# Antibody Fv variants against the Der KH-like domain

The target is the KH-like domain of the GTPase Der from Pseudomonas fluorescens.

Target sequence: TRWPTSRLTQILEDAVGEHAPPMVNNRRIKLRYAHLGGANPPLIVIHGNQVEKVPKSYVRYLENTYRRVLKLVGTPIRIEFKGGE

Starting Fv, numbered sequentially along each chain: VH: QVQLVESGGGVVRPGRSLRLSCAASGFTLTSFYMNWVRQAPGKGLEWVAYIYGTIGMRYYRDSVKGRFTISRDDSKNTLYLQMNSLRTEDTAVYYCARDIDLQLVKLDPEKYGAVWGLGTTVTVSS VL: DIVMTQSPLSLSVTPGEPASISCRSSQSLVNSNGLIWLDWYLQKPGHSPQLLIYLASNRLSGVPDRFSGSGSGTEYTLKISRVEAEDVGVYYCMQSLLQPDTFGQGTKLEIK

This is the structural model for those sequences.
Amino acid sequence: TRWPTSRLTQILEDAVGEHAPPMVNNRRIKLRYAHLGGANPPLIVIHGNQVEKVPKSYVRYLENTYRRVLKLVGTPIRIEFKGGE
Amino acid sequence: QVQLVESGGGVVRPGRSLRLSCAASGFTLTSFYMNWVRQAPGKGLEWVAYIYGTIGMRYYRDSVKGRFTISRDDSKNTLYLQMNSLRTEDTAVYYCARDIDLQLVKLDPEKYGAVWGLGTTVTVSS
Amino acid sequence: DIVMTQSPLSLSVTPGEPASISCRSSQSLVNSNGLIWLDWYLQKPGHSPQLLIYLASNRLSGVPDRFSGSGSGTEYTLKISRVEAEDVGVYYCMQSLLQPDTFGQGTKLEIK
Repeated sequence: TRWPTSRLTQILEDAVGEHAPPMVNNRRIKLRYAHLGGANPPLIVIHGNQVEKVPKSYVRYLENTYRRVLKLVGTPIRIEFKGGE
Repeated sequence: QVQLVESGGGVVRPGRSLRLSCAASGFTLTSFYMNWVRQAPGKGLEWVAYIYGTIGMRYYRDSVKGRFTISRDDSKNTLYLQMNSLRTEDTAVYYCARDIDLQLVKLDPEKYGAVWGLGTTVTVSS
Repeated sequence: DIVMTQSPLSLSVTPGEPASISCRSSQSLVNSNGLIWLDWYLQKPGHSPQLLIYLASNRLSGVPDRFSGSGSGTEYTLKISRVEAEDVGVYYCMQSLLQPDTFGQGTKLEIK
């Protein structure tokens, strides 16, 4: 199963729209787009600014969202971030 | 079978450096949040730093930023804490700790639960 | 940083009797999707900490069912329905909603 960047980015945008990342030091964390970065388990790579400040709790929110929308029952999903792009 | 073993603690003077090691077995380090947590003598627990993912996202408590560096060697499945410019208030038992995997812990708690090492003691004194 | 405050800091319990430990946070630990980012740990004498309860109320497998966690917002409680000798040690609450992760001061449980 391979998901295009456009679908993964739309899921990200919808997830952020429902629950934005918390502000850290009065600055917003910006998550710009997502793409598939690996398999077994699926790895979703999210690009944005200040990504090192994303709380563990928000990463788990994104994991749960992607698993639900992509209908991954019993399959873990991993999320990693790339900043400065 | 999942196990964390710390080493590298010792007695040093302020201003010196130490490198702590945490050898992991039974799991791949990059798949979990890996933490250093410390406990000063007779005191409570204090989180120090974490590293996560193949690109190595890192976060540090403010009191150690610029002095401590968390890292890992994936080929040795070993987590490190490089501690420079040590101060007397850094004296503590340092634990290596793996976070719970909330996606999988209910399926296999032994494989995906939280894991702590036994700790390694760092004493910084003149 | 989120400040975690435990009470009492020490308690002495007759075996077979209940115990209750409170934890208060300086801000809500409930995130926008309803998850409660509060964990409970036990550190037995001479041992490293072990996780008992995650996300406020979920007992880790292998933890006896006499342990229960509850609460929301800024107020949380760990209860032990019938204290046993192996329950002695220091209990810590910890939040992981926002970095840095922070612990309460600890509550020492002793047997009378």

Every structure and every effect on binding reported here comes from computation, not experiment.

## Trial 1: Heavy Thr54 and Gln103

Consider tyrosine in place of heavy Thr54 and methionine in place of heavy Gln103. Relative to the starting sequence, predicted affinity falls sharply.

Heavy Thr54, in CDR-H2, hydrogen-bonds to target Glu80. Heavy Gln103, in CDR-H3, hydrogen-bonds to the target's Glu63, Arg67 and Ile77 backbone. The variant cannot be placed reliably, so its contacts are unknown and neither substitution can be singled out. The start remains the parent sequence, the best design so far.

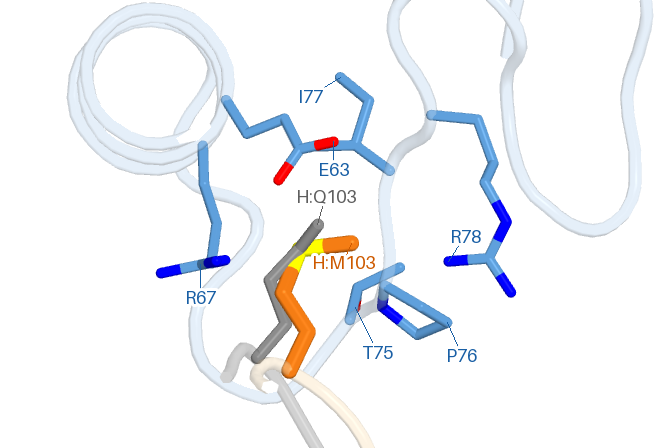
Methionine (orange) in place of heavy Gln103 (gray), with target residues including Glu63, Arg67 and Ile77 in blue. In every panel, a dashed line is a polar contact in that particular model; the text counts only contacts that most of the models share.

## Trial 2: Heavy Thr54

According to the model, glutamate in place of heavy Thr54 likely enhances binding, and it joins the parent sequence.

The backbone hydrogen bond to target Glu80 survives, while threonine's side-chain bond and packing disappear. Elsewhere, light Asn31 gains a hydrogen bond to the backbone of target Ser57. The local contacts do not explain the improvement, particularly with two acidic residues now neighbours.

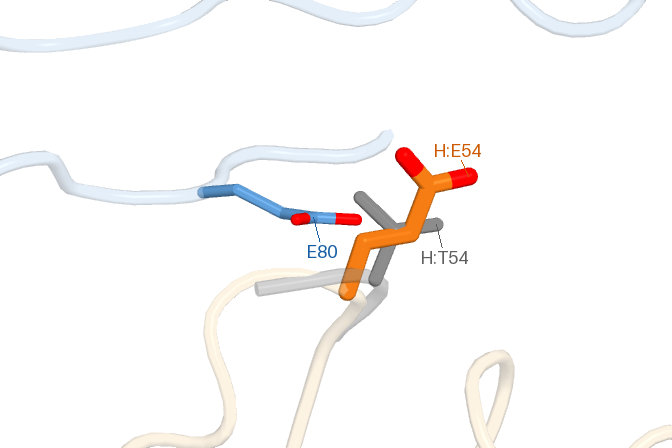
Glutamate in place of heavy Thr54, beside target Glu80.

## Trial 3: Heavy Gly53 and Met57

Against the parent sequence, the variant with asparagine in place of heavy Gly53 and isoleucine in place of heavy Met57 loses heavily on predicted affinity.

In the parent's CDR-H2, the glycine grazes target Glu80 and the methionine rests against target Phe81. No dependable binding arrangement emerges for the variant. Adding a side chain at the glycine could strain the loop, or branched isoleucine could fit less well than flexible methionine.

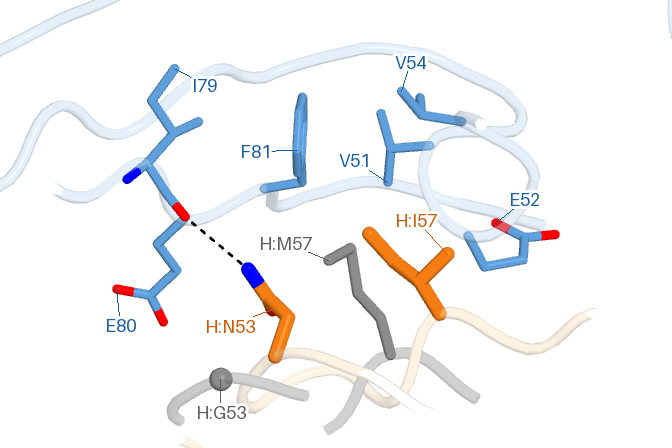
Asparagine in place of heavy Gly53 and isoleucine in place of heavy Met57, near target Glu80 and Phe81.

## Trial 4: Heavy Gln103

Consider methionine in place of heavy Gln103, this time alone. Predicted affinity is far below that of the parent sequence.

The glutamine hydrogen-bonds to the target's Glu63 and Ile77 backbone while lying against target Pro76 and Ile77. Methionine has similar reach but lacks the amide, which may explain why the model cannot settle on a complex.

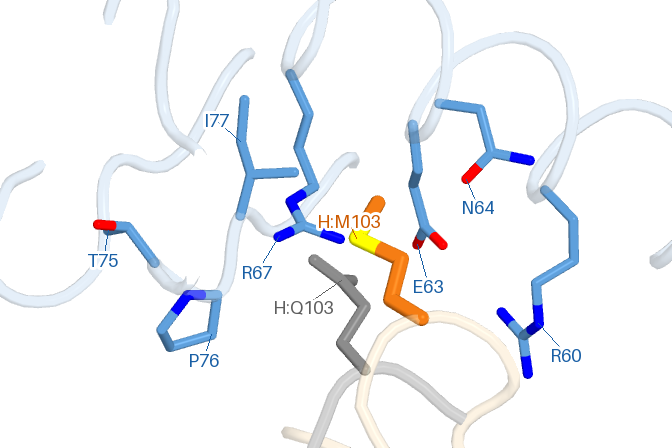
Methionine in place of heavy Gln103, near target Glu63, Pro76 and Ile77.

## Trial 5: Heavy Gln103

From what the model says, tryptophan in place of heavy Gln103 likely diminishes binding greatly.

Again, the variant's placement is too uncertain to assign contacts. A bulky, rigid indole probably cannot reproduce glutamine's bonds to target Glu63 and Ile77.

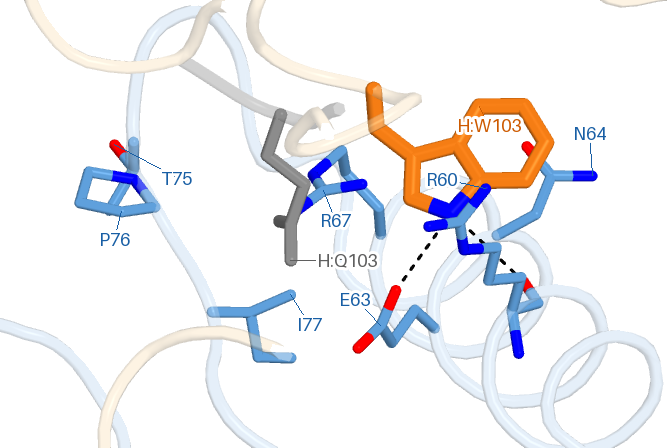
Tryptophan in place of heavy Gln103, near target Glu63, Arg67 and Ile77.

## Trial 6: Light Leu35

The variant with glutamate in place of light Leu35 wins on predicted affinity and becomes the parent sequence.

This CDR-L1 leucine only brushes target Arg60 and Asn64. Glutamate lies against that arginine and forms a salt bridge with it. The charge pairing plausibly drives the gain, even though heavy Lys65 now sits near the like-charged target Lys53.

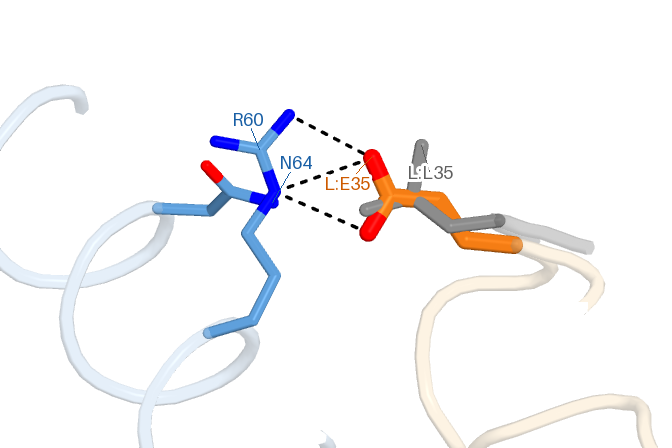
Glutamate in place of light Leu35, with target Arg60 and Asn64.

## Trial 7: Heavy Tyr50 and light Trp37

Consider leucine in place of heavy Tyr50 and serine in place of light Trp37. Relative to the parent sequence, computed affinity is lowered.

In CDR-H2, leucine keeps tyrosine's contact with target Lys56. In CDR-L1, tryptophan covers target Lys56, Ser57 and Arg60, whereas serine scarcely reaches target Ser57. Light Glu35 also loses its packing against target Arg60. The missing indole is the likelier cause, though neither substitution is tested alone.

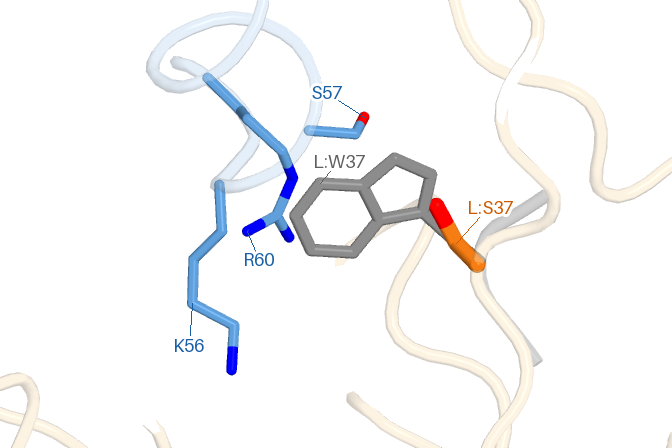
Serine in place of light Trp37, with target Lys56, Ser57 and Arg60.

## Trial 8: Heavy Gln103

The model indicates that glycine in place of heavy Gln103 likely weakens binding severely.

Without a side chain, the position loses its hydrogen bonds to target Glu63 and Ile77 and makes only glancing contacts. New bonds from heavy Ser31 and Tyr52 to target Arg78 and Ile79, respectively, apparently cannot compensate.

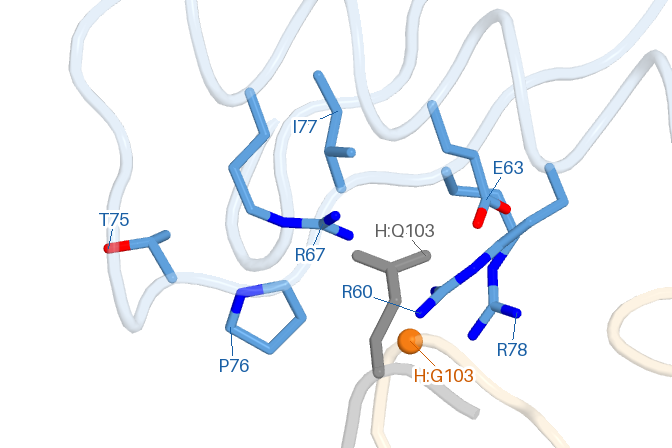
Glycine in place of heavy Gln103, near target Glu63, Pro76 and Ile77.

## Trial 9: Heavy Tyr52

Against the parent sequence, the variant with isoleucine in place of heavy Tyr52 roughly ties on predicted affinity and is not retained.

This CDR-H2 tyrosine skims the target strand from Arg78 to Glu80, and isoleucine makes no lasting contact. The ring seems to contribute little here.

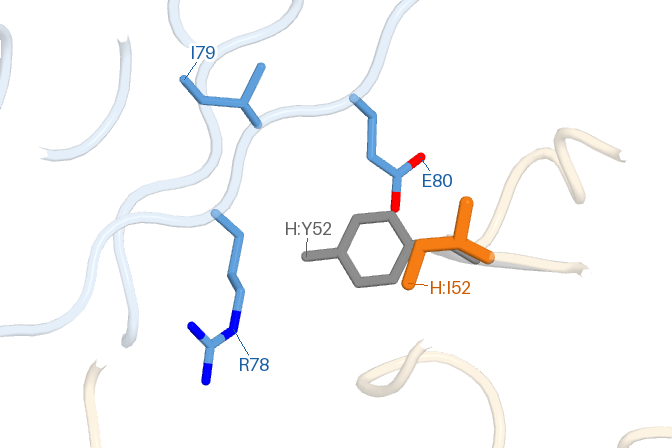
Isoleucine in place of heavy Tyr52, with target Arg78, Ile79 and Glu80.

## Trial 10: Heavy Glu54

Consider threonine in place of heavy Glu54, restoring the starting residue. Predicted affinity is neither clearly raised nor lowered, so glutamate stays.

Threonine regains its side-chain hydrogen bond and packing with target Glu80, but heavy Ile55 loses a backbone bond to that residue, and light Asn31 loses its bond to target Ser57. These changes may offset one another.

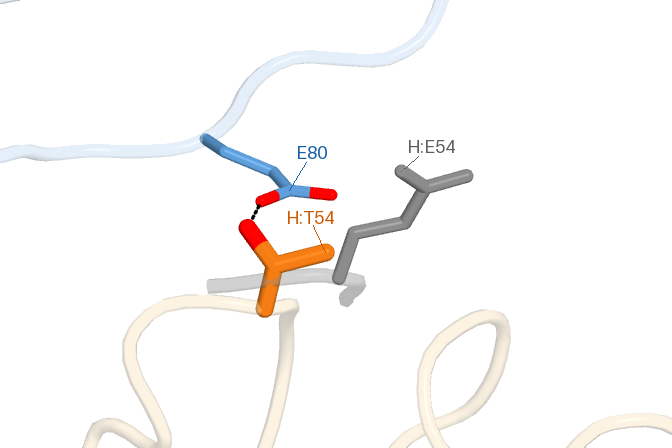
Threonine in place of heavy Glu54, beside target Glu80.

## Trial 11: Heavy Arg58 and light Ser32

By the model's account, lysine in place of heavy Arg58 together with proline in place of light Ser32 likely enhances binding. Both enter the parent sequence.

The CDR-H2 arginine hardly meets target Glu52, and lysine has no consistent partner. In CDR-L1, serine contacts only target His19, while proline also reaches target Tyr58 and Tyr61. Its nonpolar ring suits these aromatic neighbours and may stiffen the loop, although the gain belongs to the pair.

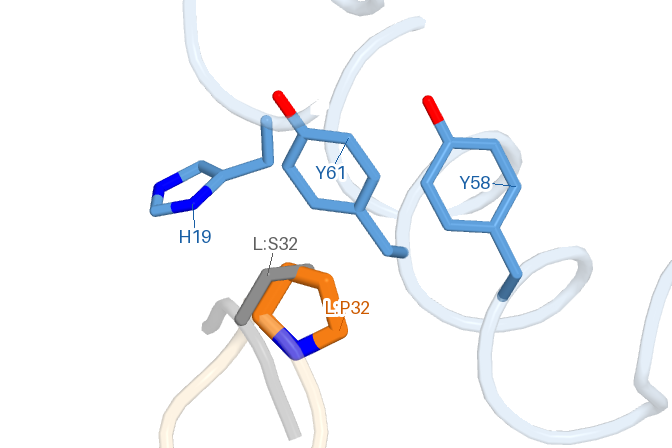
Proline in place of light Ser32, with target His19, Tyr58 and Tyr61.

## Trial 12: Heavy Glu54

Against the updated parent sequence, the variant with threonine in place of heavy Glu54 essentially ties on modelled affinity. Glutamate stays.

Both residues bond through their backbone to target Glu80. Glutamate adds packing and threonine a side-chain hydrogen bond, apparently an even exchange.

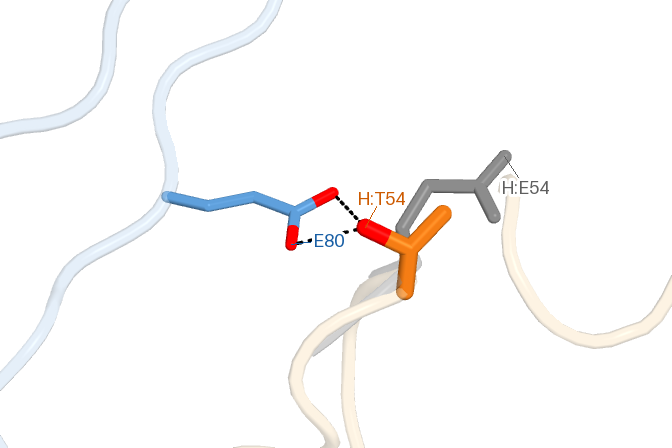
Threonine in place of heavy Glu54, with target Glu80.

## Trial 13: Heavy Met57 and light Asn31

Consider tryptophan in place of heavy Met57 and glutamine in place of light Asn31. Predicted affinity drops far below that of the parent sequence.

Tryptophan retains methionine's contacts with target Val51, Glu52 and Phe81. Glutamine, in CDR-L1, keeps the contacts with target Ser57 and adds a hydrogen bond to target His19. However, heavy Ile55 loses its bond to target Glu80 and its packing against target Lys82, and light Pro32 leaves target Tyr58. The larger side chains may displace their neighbours, but the contacts do not fully explain so large a loss.

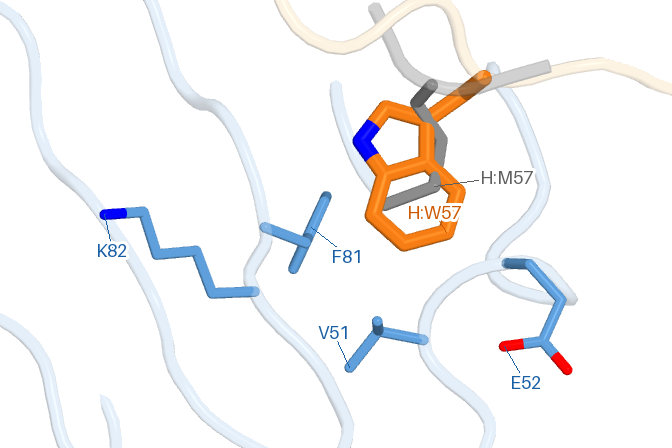
Tryptophan in place of heavy Met57, with target Val51, Glu52, Phe81 and Lys82.

## Trial 14: Heavy Gln103

From what the model says, leucine in place of heavy Gln103 likely diminishes binding.

Leucine sits against target Arg67 and Pro76 but cannot make glutamine's hydrogen bonds. Target Arg78 also switches its salt bridge from heavy Asp101 to heavy Glu54. The retained packing may explain why this loss is milder than the others at this position.

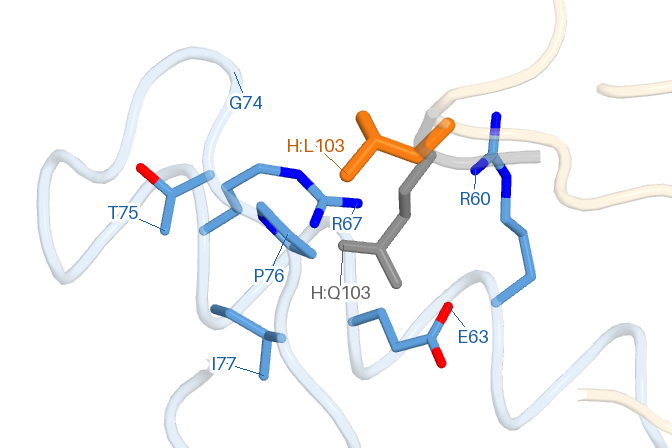
Leucine in place of heavy Gln103, near target Glu63, Arg67 and Pro76.

## Final design and target preferences

The best design comes from trial 11 and carries heavy Glu54 and Lys58 with light Pro32 and Glu35. Its predicted binding is far better than the start's, and its interface is modelled with confidence.

Final Fv: VH: QVQLVESGGGVVRPGRSLRLSCAASGFTLTSFYMNWVRQAPGKGLEWVAYIYGEIGMKYYRDSVKGRFTISRDDSKNTLYLQMNSLRTEDTAVYYCARDIDLQLVKLDPEKYGAVWGLGTTVTVSS VL: DIVMTQSPLSLSVTPGEPASISCRSSQSLVNPNGEIWLDWYLQKPGHSPQLLIYLASNRLSGVPDRFSGSGSGTEYTLKISRVEAEDVGVYYCMQSLLQPDTFGQGTKLEIK

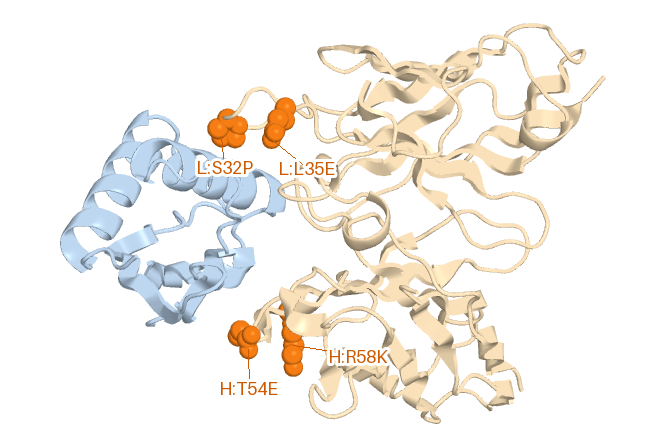
The final complex, with the target pale blue, the binder pale orange and side chains that differ from the start as orange spheres.

The predictions most consistently favor glutamine at heavy 103, where an amide can bond to the target's Glu63 and Ile77 backbone. They also favor an acidic side chain at light 35, opposite target Arg60. Paired substitutions suggest, less firmly, proline at light 32 against the target's aromatic patch, tryptophan at light 37 and flexible methionine at heavy 57. Salt bridges from heavy Asp99 and light Asp101 to target Lys56, and from heavy Asp101 to target Arg78, appear in both starting and final models, though those aspartates are never varied.

Heavy 52 tolerates isoleucine, and heavy 54 accepts glutamate or threonine in the later parents. The predictions argue against giving up the amide at heavy 103, shrinking heavy Tyr50 and light Trp37 together, or replacing heavy Met57 while enlarging heavy Gly53 or light Asn31.